Scientist: How does a binder grip a greasy patch ringed by charges? This site on PhoB, the phosphate regulon transcriptional regulatory protein, has nonpolar side chains on its helices and loops, with glutamates, lysines and an arginine around them.

The target is: MARRILVVEDEAPIREMVCFVLEQNGFQPVEAEDYDSAVNQLNEPWPDLILLDWMLPGGSGIQFIKHLKRESMTRDIPVVMLTARGEEEDRVRGLETGADDYITKPFSPKELVARIKAVMRRISPMAVEEVIEMQGLSLDPTSHRVMAGEEPLEMGPTEFKLLHFFMTHPERVYSREQLLNHVWGTNVYVEDRTVDVHIRRLRKALEPGGHDRMVQTVRGTGYRFSTRF

The starting minibinder is: MSDEEEFEWVLRQMRLTREVMAYLVRYVEEWFRQNGEAGKLTEQAAREMLEFEAAFLERMRQRLAALRRHLDEVEARM

Structure prediction before any mutation:
Amino acid sequence: MARRILVVEDEAPIREMVCFVLEQNGFQPVEAEDYDSAVNQLNEPWPDLILLDWMLPGGSGIQFIKHLKRESMTRDIPVVMLTARGEEEDRVRGLETGADDYITKPFSPKELVARIKAVMRRISPMAVEEVIEMQGLSLDPTSHRVMAGEEPLEMGPTEFKLLHFFMTHPERVYSREQLLNHVWGTNVYVEDRTVDVHIRRLRKALEPGGHDRMVQTVRGTGYRFSTRF
Amino acid sequence: MSDEEEFEWVLRQMRLTREVMAYLVRYVEEWFRQNGEAGKLTEQAAREMLEFEAAFLERMRQRLAALRRHLDEVEARM
């Protein structure tokens, strides 16, 4: 699944350019031209990263970051700020904005992509396209193989996607609706109980190594993948 | 949307696309100026930026071609 990047930029040419670079590099851009439209895009499927212009019609980039930090669903989404060269850049560096990185315009496509990947790696190091290993459980996104130590584990494609999502987003609680949106997609009519079926199947597939304990039910709320028992 | 409104919308989209292309040219020129002044301009970086510019302009050319076809379709209905 392509990583979703919310691009908050009021200048259409810059927004077009950024989206082009993102698409060329396997990302899925979501556009917003001002503060209010950016807020309206903060829903499922949630962005994996936000590229945020310092100055926005209807509000500032700092105000938008403060808005993100107030909500549990958005506070952990990484933010990379876009700044103009000169006094704006200096002022941003002198402030504690809460952004994860900053890029000065004009930037090259290579610089943009490199900073996005670096931020994503730093915030969620297990989210890169490499074998993910946690307590003897390993998942290879390229080969679609899951191993408990040296023993291969068999599971269906839905269970694999669910496990992959969990292993790349550990320790966070997800409701059934959130899991549907992240794993099944937003345009699929599927009952919440379908999640419970696939959670059960995933747990069964993980039993040989004892890794079924990592898939935790949080009563009344949803599910969590955890290395902490 | 009336045929006349659609026709004008397509013309507006073509104008905006040309504006995006013009902006890109200026953006790339400024990038070369700044990196040249900072002593950061290598042959590889220059080639990569020019390849990006070419690819973006080709995307915009394809958009203009699609918009021209759309304009012809609307005009045929009028």
């Amino acid at each position: 699944m392509a990583r979703r990047i919310l691009v908050v930029e009021d200048e259409a040419p810059i927004r077009e350019m950024v989206c082009f670079v993102l698409e060329q590099n396997g990302f899925q851009p979501v556009e917003a031209e001002d503060y209010d439209s950016a807020v309206n895009q903060l829903n499922e499927p949630w962005p994996d990263l936000i590229l945020l212009d310092w100055m926005l019609p209807g509000g500032s980039g700092i105000q938008f970051i403060k808005h993100l930090k107030r909500e549990s669903m958005t506070r952990d989404i990484p933010v990379v700020m876009l700044t103009a060269r000169g006094e704006e850049e200096d002022r941003v560096r002198g402030l504690e904005t809460g952004a994860d990185d900053y890029i000065t315009k004009p930037f090259s496509p290579k610089e943009l992509v490199a900073r996005i990947k670096a931020v994503m790696r730093r915030i969620s190091p297990m989210a890169v396209e490499e074998v993910i290993e946690m307590q003897g459980l390993s998942l290879d996104p390229t080969s679609h193989r899951v191993m408990a130590g040296e023993e291969p584990l068999e599971m269906g494609p839905t269970e694999f996607k669910l496990l992959h999502f969990f292993m790349t987003h550990p320790e966070r609680v997800y409701s059934r609706e959130q899991l549907l949106n992240h794993v099944w997609g937003t345009n699929v009519y599927v009952e919440d109980r379908t999640v419970d079926v696939h959670i059960r199947r995933l747990r069964k597939a993980l039993e040989p190594g004892g890794h079924d304990r990592m898939v935790q039910t949080v009563r009344g709320t949803g599910y969590r993948f955890s290395t902490r028992f | 949307m009336s045929d006349e409104e659609e026709f004008e919308w397509v013309l507006r989209q073509m104008r905006l696309t040309r504006e995006v292309m013009a902006y890109l040219v200026r953006y790339v020129e400024e990038w070369f100026r700044q990196n040249g002044e900072a002593g950061k301009l290598t042959e590889q970086a220059a080639r990569e930026m020019l390849e990006f510019e070419a690819a973006f302009l080709e995307r915009m050319r394809q958009r203009l071609a699609a918009l021209r076809r759309h304009l012809d379709e609307v005009e045929a209905r009028m």

Colleague: Its 78 residues meet that surface through two helices. The structures and binding effects I describe are a prediction model's presumably reasonable guesses, not measurements.

Scientist: With that design as the template, meaning the best so far, what does Leu24→Met + Phe52→Leu do?

Colleague: The mutant is predicted to bind far worse. On binder helix 1, position 24 touches target Met17 either way. On helix 2, Phe52 lies against target Met17, Phe20, Val21 and Pro109, and leucine loses Met17 from that set.

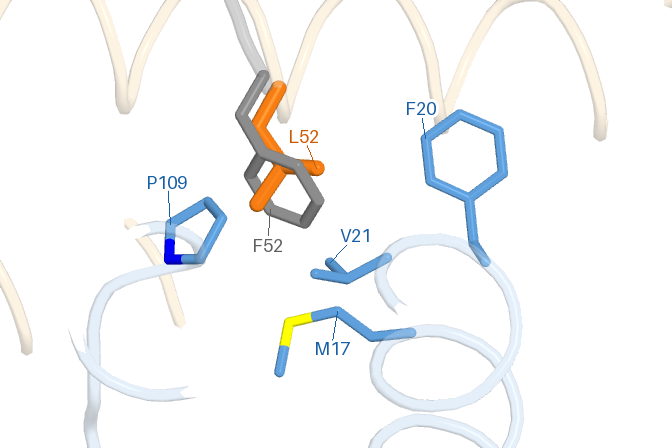
Phe52→Leu, with the old side chain gray, the new one orange, and target Met17, Phe20, Val21 and Pro109 blue. In every panel, a dashed line is a polar contact in that particular model; the discussion ignores those that don't recur across predictions.

Scientist: And Phe52→Leu alone?

Colleague: It is computed to be unfavorable, though less so. Here leucine reaches all the ring's partners, while binder Val20 loses target Glu16. A broad ring probably fills this patch better, and Met24 seems to add a cost in the pair.

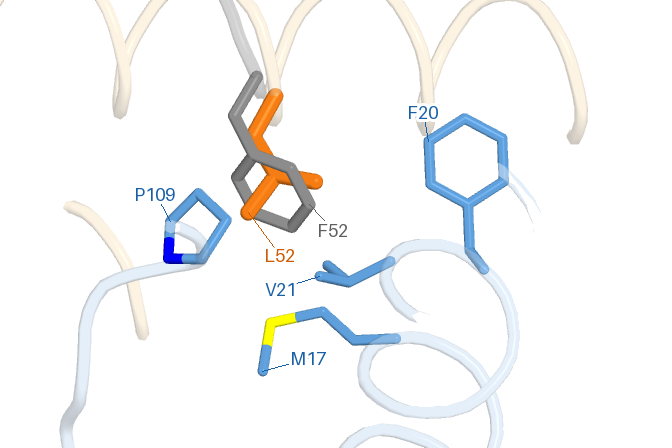
Phe52→Leu beside target Met17, Phe20, Val21 and Pro109.

Scientist: What about Tyr27→Trp, on helix 1?

Colleague: This mutant is predicted to bind better and becomes the template. Tyrosine contacts target Met17 and Pro106 and hydrogen-bonds to the Phe107 backbone. Tryptophan keeps all that and adds packing against target Ile14, Lys105 and Phe107, while binder Tyr23 gains a hydrogen bond to target Glu11. The indole likely helps by covering more surface while still offering a donor.

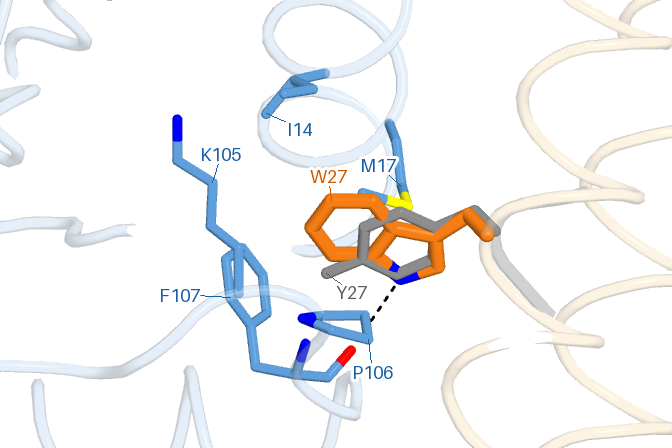
Tyr27→Trp among target Ile14, Met17, Lys105, Pro106 and Phe107.

Scientist: How does Glu48→Leu + Phe52→Gly fare?

Colleague: Predicted binding is far worse. The helix 2 salt bridge from Glu48 to target Lys110 becomes impossible, and glycine removes the ring and generally weakens helices. The binder cannot be placed reliably, so its new contacts are unknown.

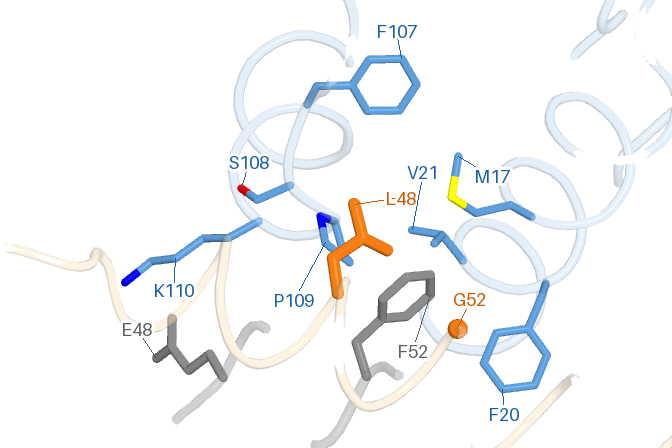
Glu48→Leu + Phe52→Gly laid onto the template's pose, near target Met17, Phe20, Pro109 and Lys110.

Scientist: And Phe52→Asn + Phe56→Tyr?

Colleague: That pair is computed to be highly unfavorable, with no dependable binding position. In the template, both helix 2 rings cover target Met17 and Phe20. Burying polar groups there is plausibly costly, but I cannot divide the blame.

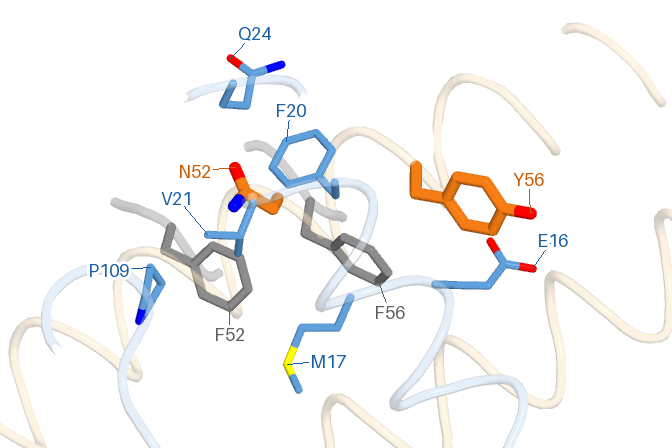
Phe52→Asn + Phe56→Tyr laid onto the template's pose, near target Glu16, Met17, Phe20 and Val21.

Scientist: What comes of Glu30→Asp + Arg59→Glu?

Colleague: Predicted binding is about the same, so the template stays. On helix 1, the shorter Asp30 only grazes target Pro106, where glutamate rests. On helix 2, Glu59 keeps arginine's contact with target Phe20 but loses its salt bridge to Glu23, suggesting that bridge is dispensable.

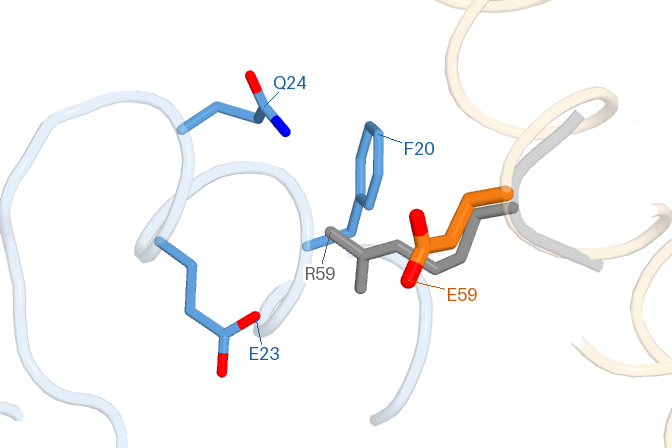
Arg59→Glu beside target Phe20, Glu23 and Gln24.

Scientist: What about Val20→Met + Arg63→Met?

Colleague: It is predicted to bind much worse. On helix 1, Met20 adds target Glu16 to valine's contact with Pro13, but on helix 2, Met63 gives up the salt bridge to Glu16. The binder shifts, bringing its Leu16 against target Ala12 and Glu16, while its Tyr23, Leu24 and Trp27 lose target Glu11, Met17 and Ile14, respectively. Either substitution could drive that.

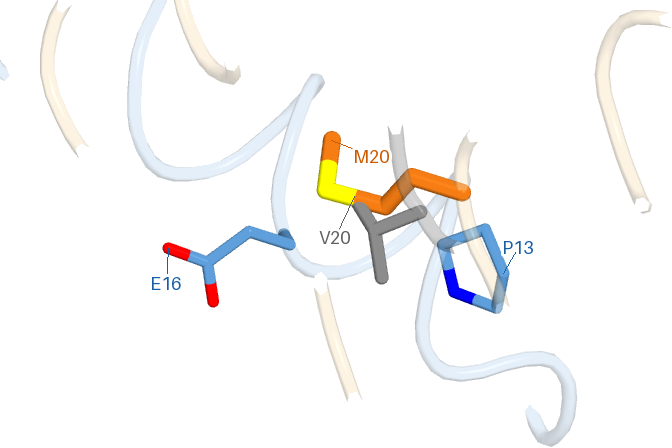
Val20→Met beside target Pro13 and Glu16.

Scientist: And Trp31→Tyr + Met49→Gln?

Colleague: The computed effect is strongly unfavorable. On helix 1, tyrosine retains tryptophan's contacts with target Pro106, Phe107 and Ser108. On helix 2, Met49 sits against target Ser108 and Pro109, which the more polar glutamine merely brushes. Binder Trp27 also loses its hydrogen bond, so the fit along this loop appears to loosen.

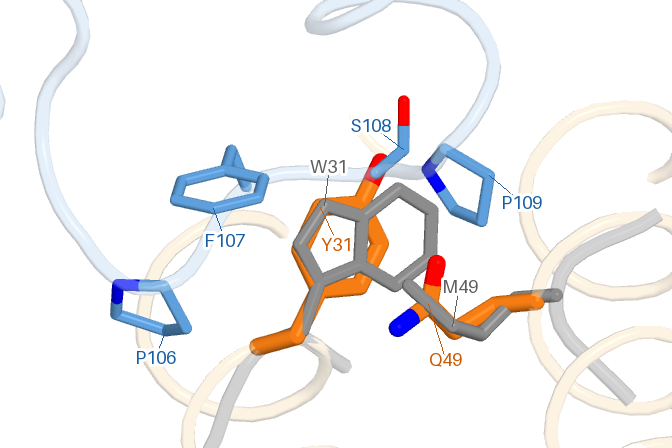
Trp31→Tyr + Met49→Gln along target Pro106, Phe107, Ser108 and Pro109.

Scientist: How about Glu30→Ala + Glu48→Tyr?

Colleague: This mutant is predicted to bind far worse, and its placement is uncertain. It replaces the side chains that touch target Pro106 and pair with Lys110. The earlier mutant lacking Glu48 also fares badly, hinting that its charge matters, though neither isolates it.

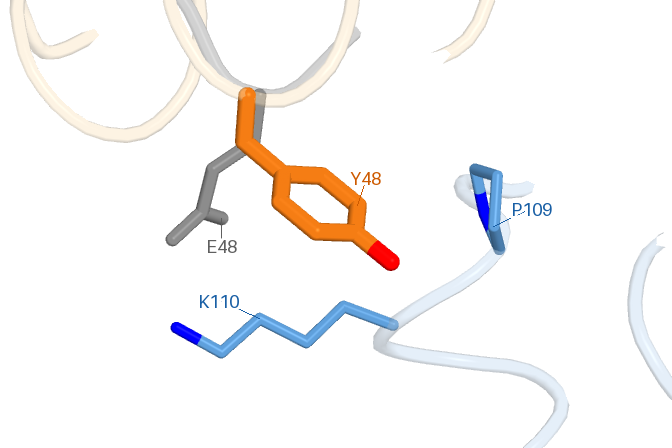
Glu48→Tyr beside target Pro109 and Lys110.

Scientist: What does Phe56→Met + Met60→Tyr do on helix 2?

Colleague: It is computed to be unfavorable. Met56 keeps target Met17 and Phe20 but loses Glu16. Position 60, previously without a steady partner, now hydrogen-bonds to that glutamate, and binder Arg59 loses its salt bridge. The new bond may not repay the loss of aromatic packing.

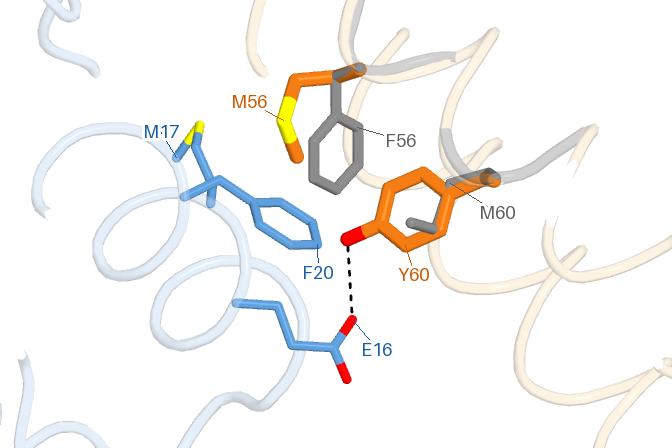
Phe56→Met + Met60→Tyr near target Glu16, Met17 and Phe20, with the old binder laid onto the new pose.

Scientist: And Val20→Ile + Gln34→Leu, on helix 1?

Colleague: Binding is predicted to be better, and both substitutions enter the template. Ile20 reaches target Glu16 as well as Pro13. Leu34 gives up glutamine's hydrogen bond to target Arg85 yet still lies against Arg85 and Pro106. Charged residues have carbon stems that suit nonpolar neighbors, which could explain a gain at either position.

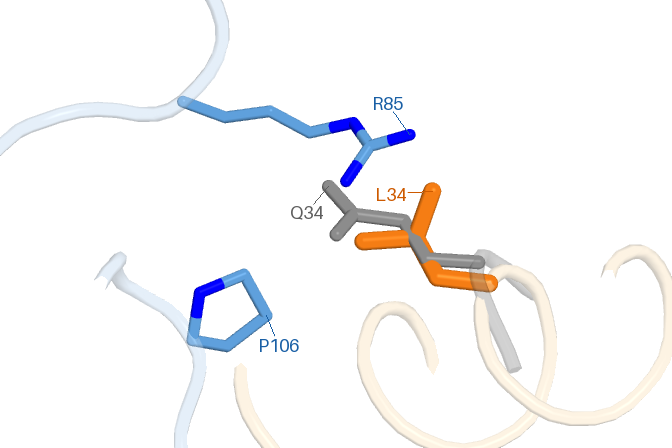
Gln34→Leu beside target Arg85 and Pro106.

Scientist: What happens with Met49→Arg?

Colleague: That substitution is computed to be very unfavorable. Arginine trades packing against target Ser108 and Pro109 for a hydrogen bond to the Phe107 backbone. Together with the glutamine mutant, this suggests that position 49 needs a nonpolar side chain.

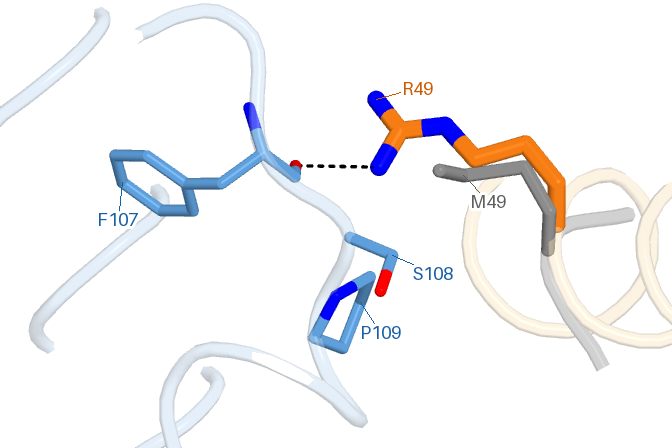
Met49→Arg beside target Phe107, Ser108 and Pro109.

Scientist: And Glu29→Ala?

Colleague: It is computed to be roughly neutral, and the template stays. Neither side chain at this helix 1 position steadily touches the target.

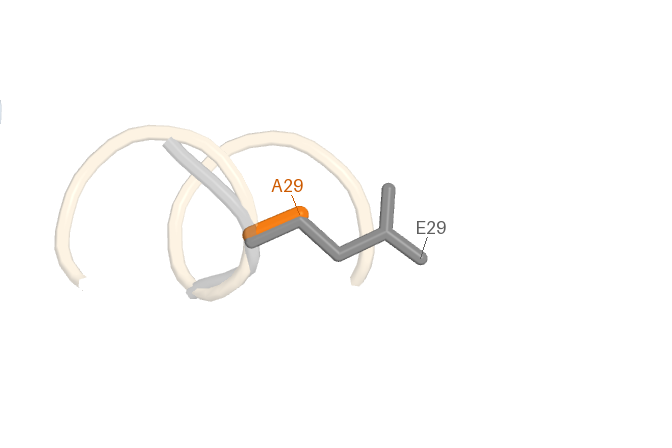
Glu29→Ala, with no target residue close enough to draw.

Scientist: What about Phe56→Arg + Arg63→Tyr, on helix 2?

Colleague: This pair is predicted to bind far worse, and the binder has no trustworthy placement. In the template, Phe56 covers target Glu16, Met17 and Phe20, while Arg63 pairs with Glu16. The mutant would put a charge on a largely nonpolar patch and remove that salt bridge, and either could account for the loss.

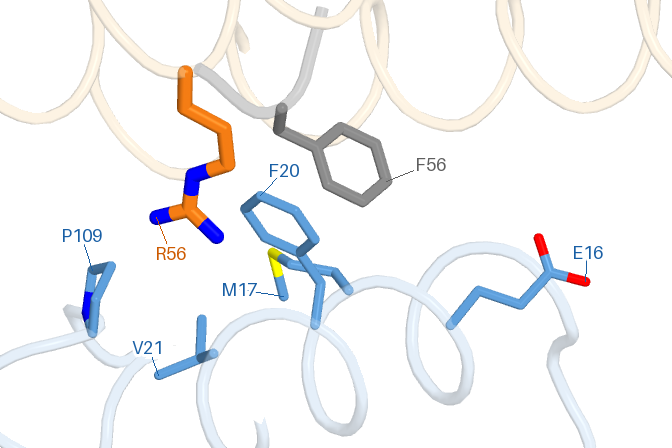
Phe56→Arg near target Glu16, Met17, Phe20, Val21 and Pro109.

Scientist: How does Leu24→Ala + Leu64→Gln fare?

Colleague: The mutant is predicted to bind better and takes over as template. Ala24 still touches target Met17, and binder Tyr23 now reaches it too. Position 64, on helix 2, has no steady target contact before or after. Alanine may leave room for closer packing, consistent with the apparent cost of Met24, but Gln64 could contribute indirectly.

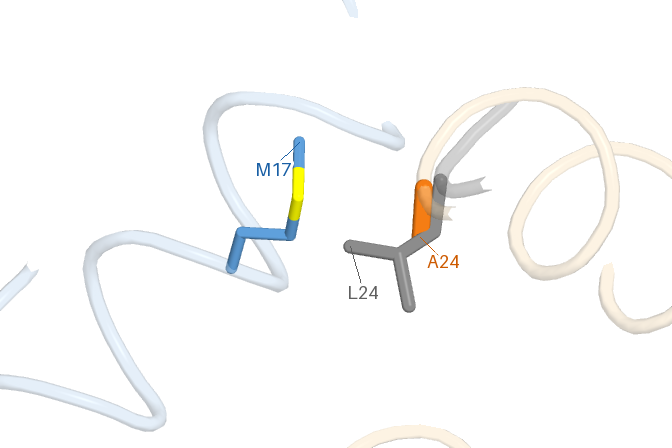
Leu24→Ala beside target Met17.

Scientist: And His70→Gln + Asp72→Glu?

Colleague: Predicted binding is essentially unchanged, so neither is kept. Both positions lie toward the end of helix 2, and neither the old nor the new side chains have a lasting partner on the target.

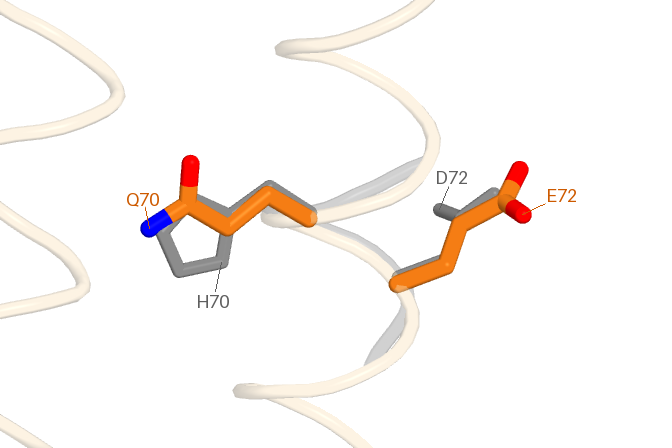
His70→Gln + Asp72→Glu, with no target residue near enough to show.

Scientist: What does Glu30→Leu + Trp31→Gln do?

Colleague: It is computed to be strongly unfavorable. Leu30 still rests on target Pro106, but Gln31 keeps only Ser108, losing tryptophan's contacts with Pro106 and Phe107. Binder Tyr23 also loses its hydrogen bond to target Glu11, and binder Trp27 comes away from target Ile14 and Lys105. The missing ring at 31 is the likelier cause, though the pair does not isolate it.

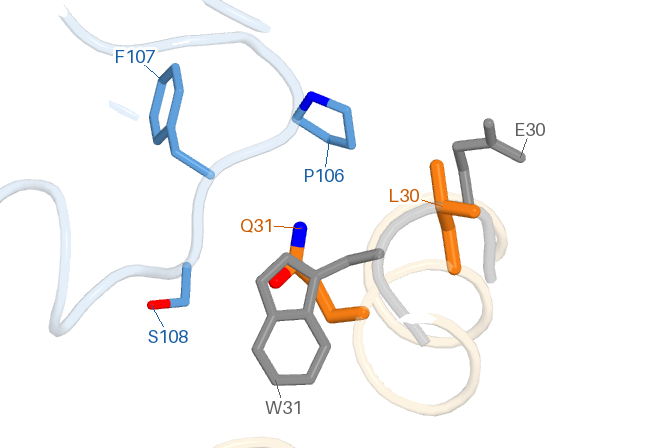
Glu30→Leu + Trp31→Gln along target Pro106, Phe107 and Ser108.

Scientist: How about Glu29→Ala + Arg68→Glu?

Colleague: The mutant is predicted to bind about as well as the template, which stays. Position 29 on helix 1 and position 68 on helix 2 make no consistent target contact before or after, which probably explains why even a charge reversal is tolerated.

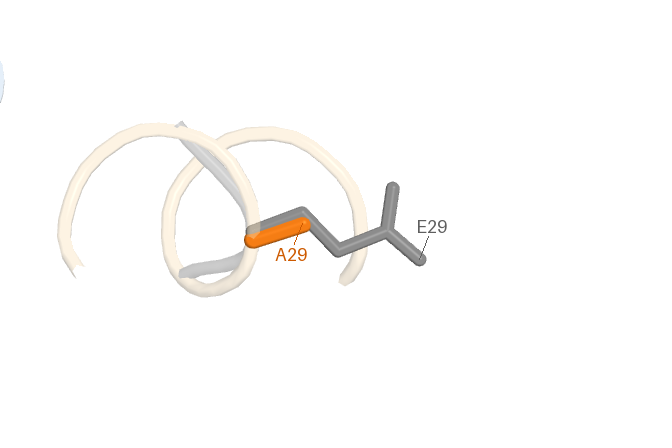
Glu29→Ala, with no target residue within drawing range.

Scientist: Which design comes out best overall?

Colleague: The one carrying Val20→Ile + Leu24→Ala + Tyr27→Trp + Gln34→Leu + Leu64→Gln. It is predicted to bind far better than the start, with a confidently modelled interface.

Its sequence is: MSDEEEFEWVLRQMRLTREIMAYAVRWVEEWFRLNGEAGKLTEQAAREMLEFEAAFLERMRQRQAALRRHLDEVEARM

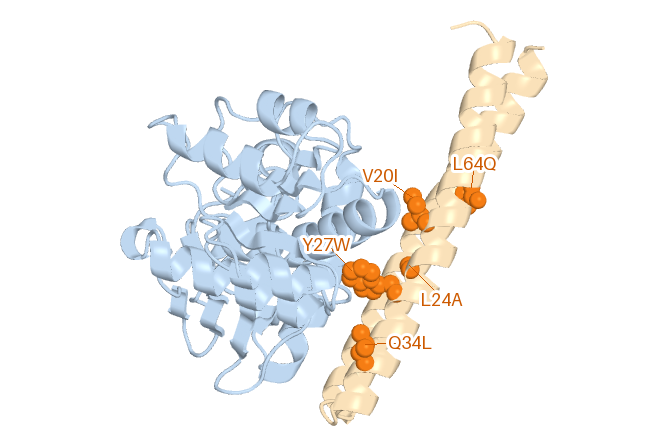
The whole final complex, with the target pale blue, the binder pale orange and the side chains that differ from the start as orange spheres.

Scientist: So what does this target want from a binder?

Colleague: The predictions favor aromatic rings over the nonpolar center. On helix 2, Phe52 and Phe56 cover target Met17 and Phe20, and even leucine falls short at 52. On helix 1, Trp27 and Trp31 line the target loop around Pro106 and Phe107, with Trp27 also donating a hydrogen bond to its backbone. Binder Tyr23 spans target Pro13, Ile14 and Met17, and nonpolar Met49 suits target Ser108 and Pro109.

Around that core, they favor nonpolar Ile20 and Leu34 and a small Ala24, though each arrives as half of a pair. The salt bridges from binder Glu48 to target Lys110 and from binder Arg63 to target Glu16 look worth keeping, again on paired evidence, while the one from binder Arg59 seems optional. Binder positions 29, 68, 70 and 72 tolerate the substitutions tried. What the predictions disfavor is shrinking the central rings or putting polar or charged groups at binder positions 31, 49, 52 and 56, even where a new hydrogen bond comes in return.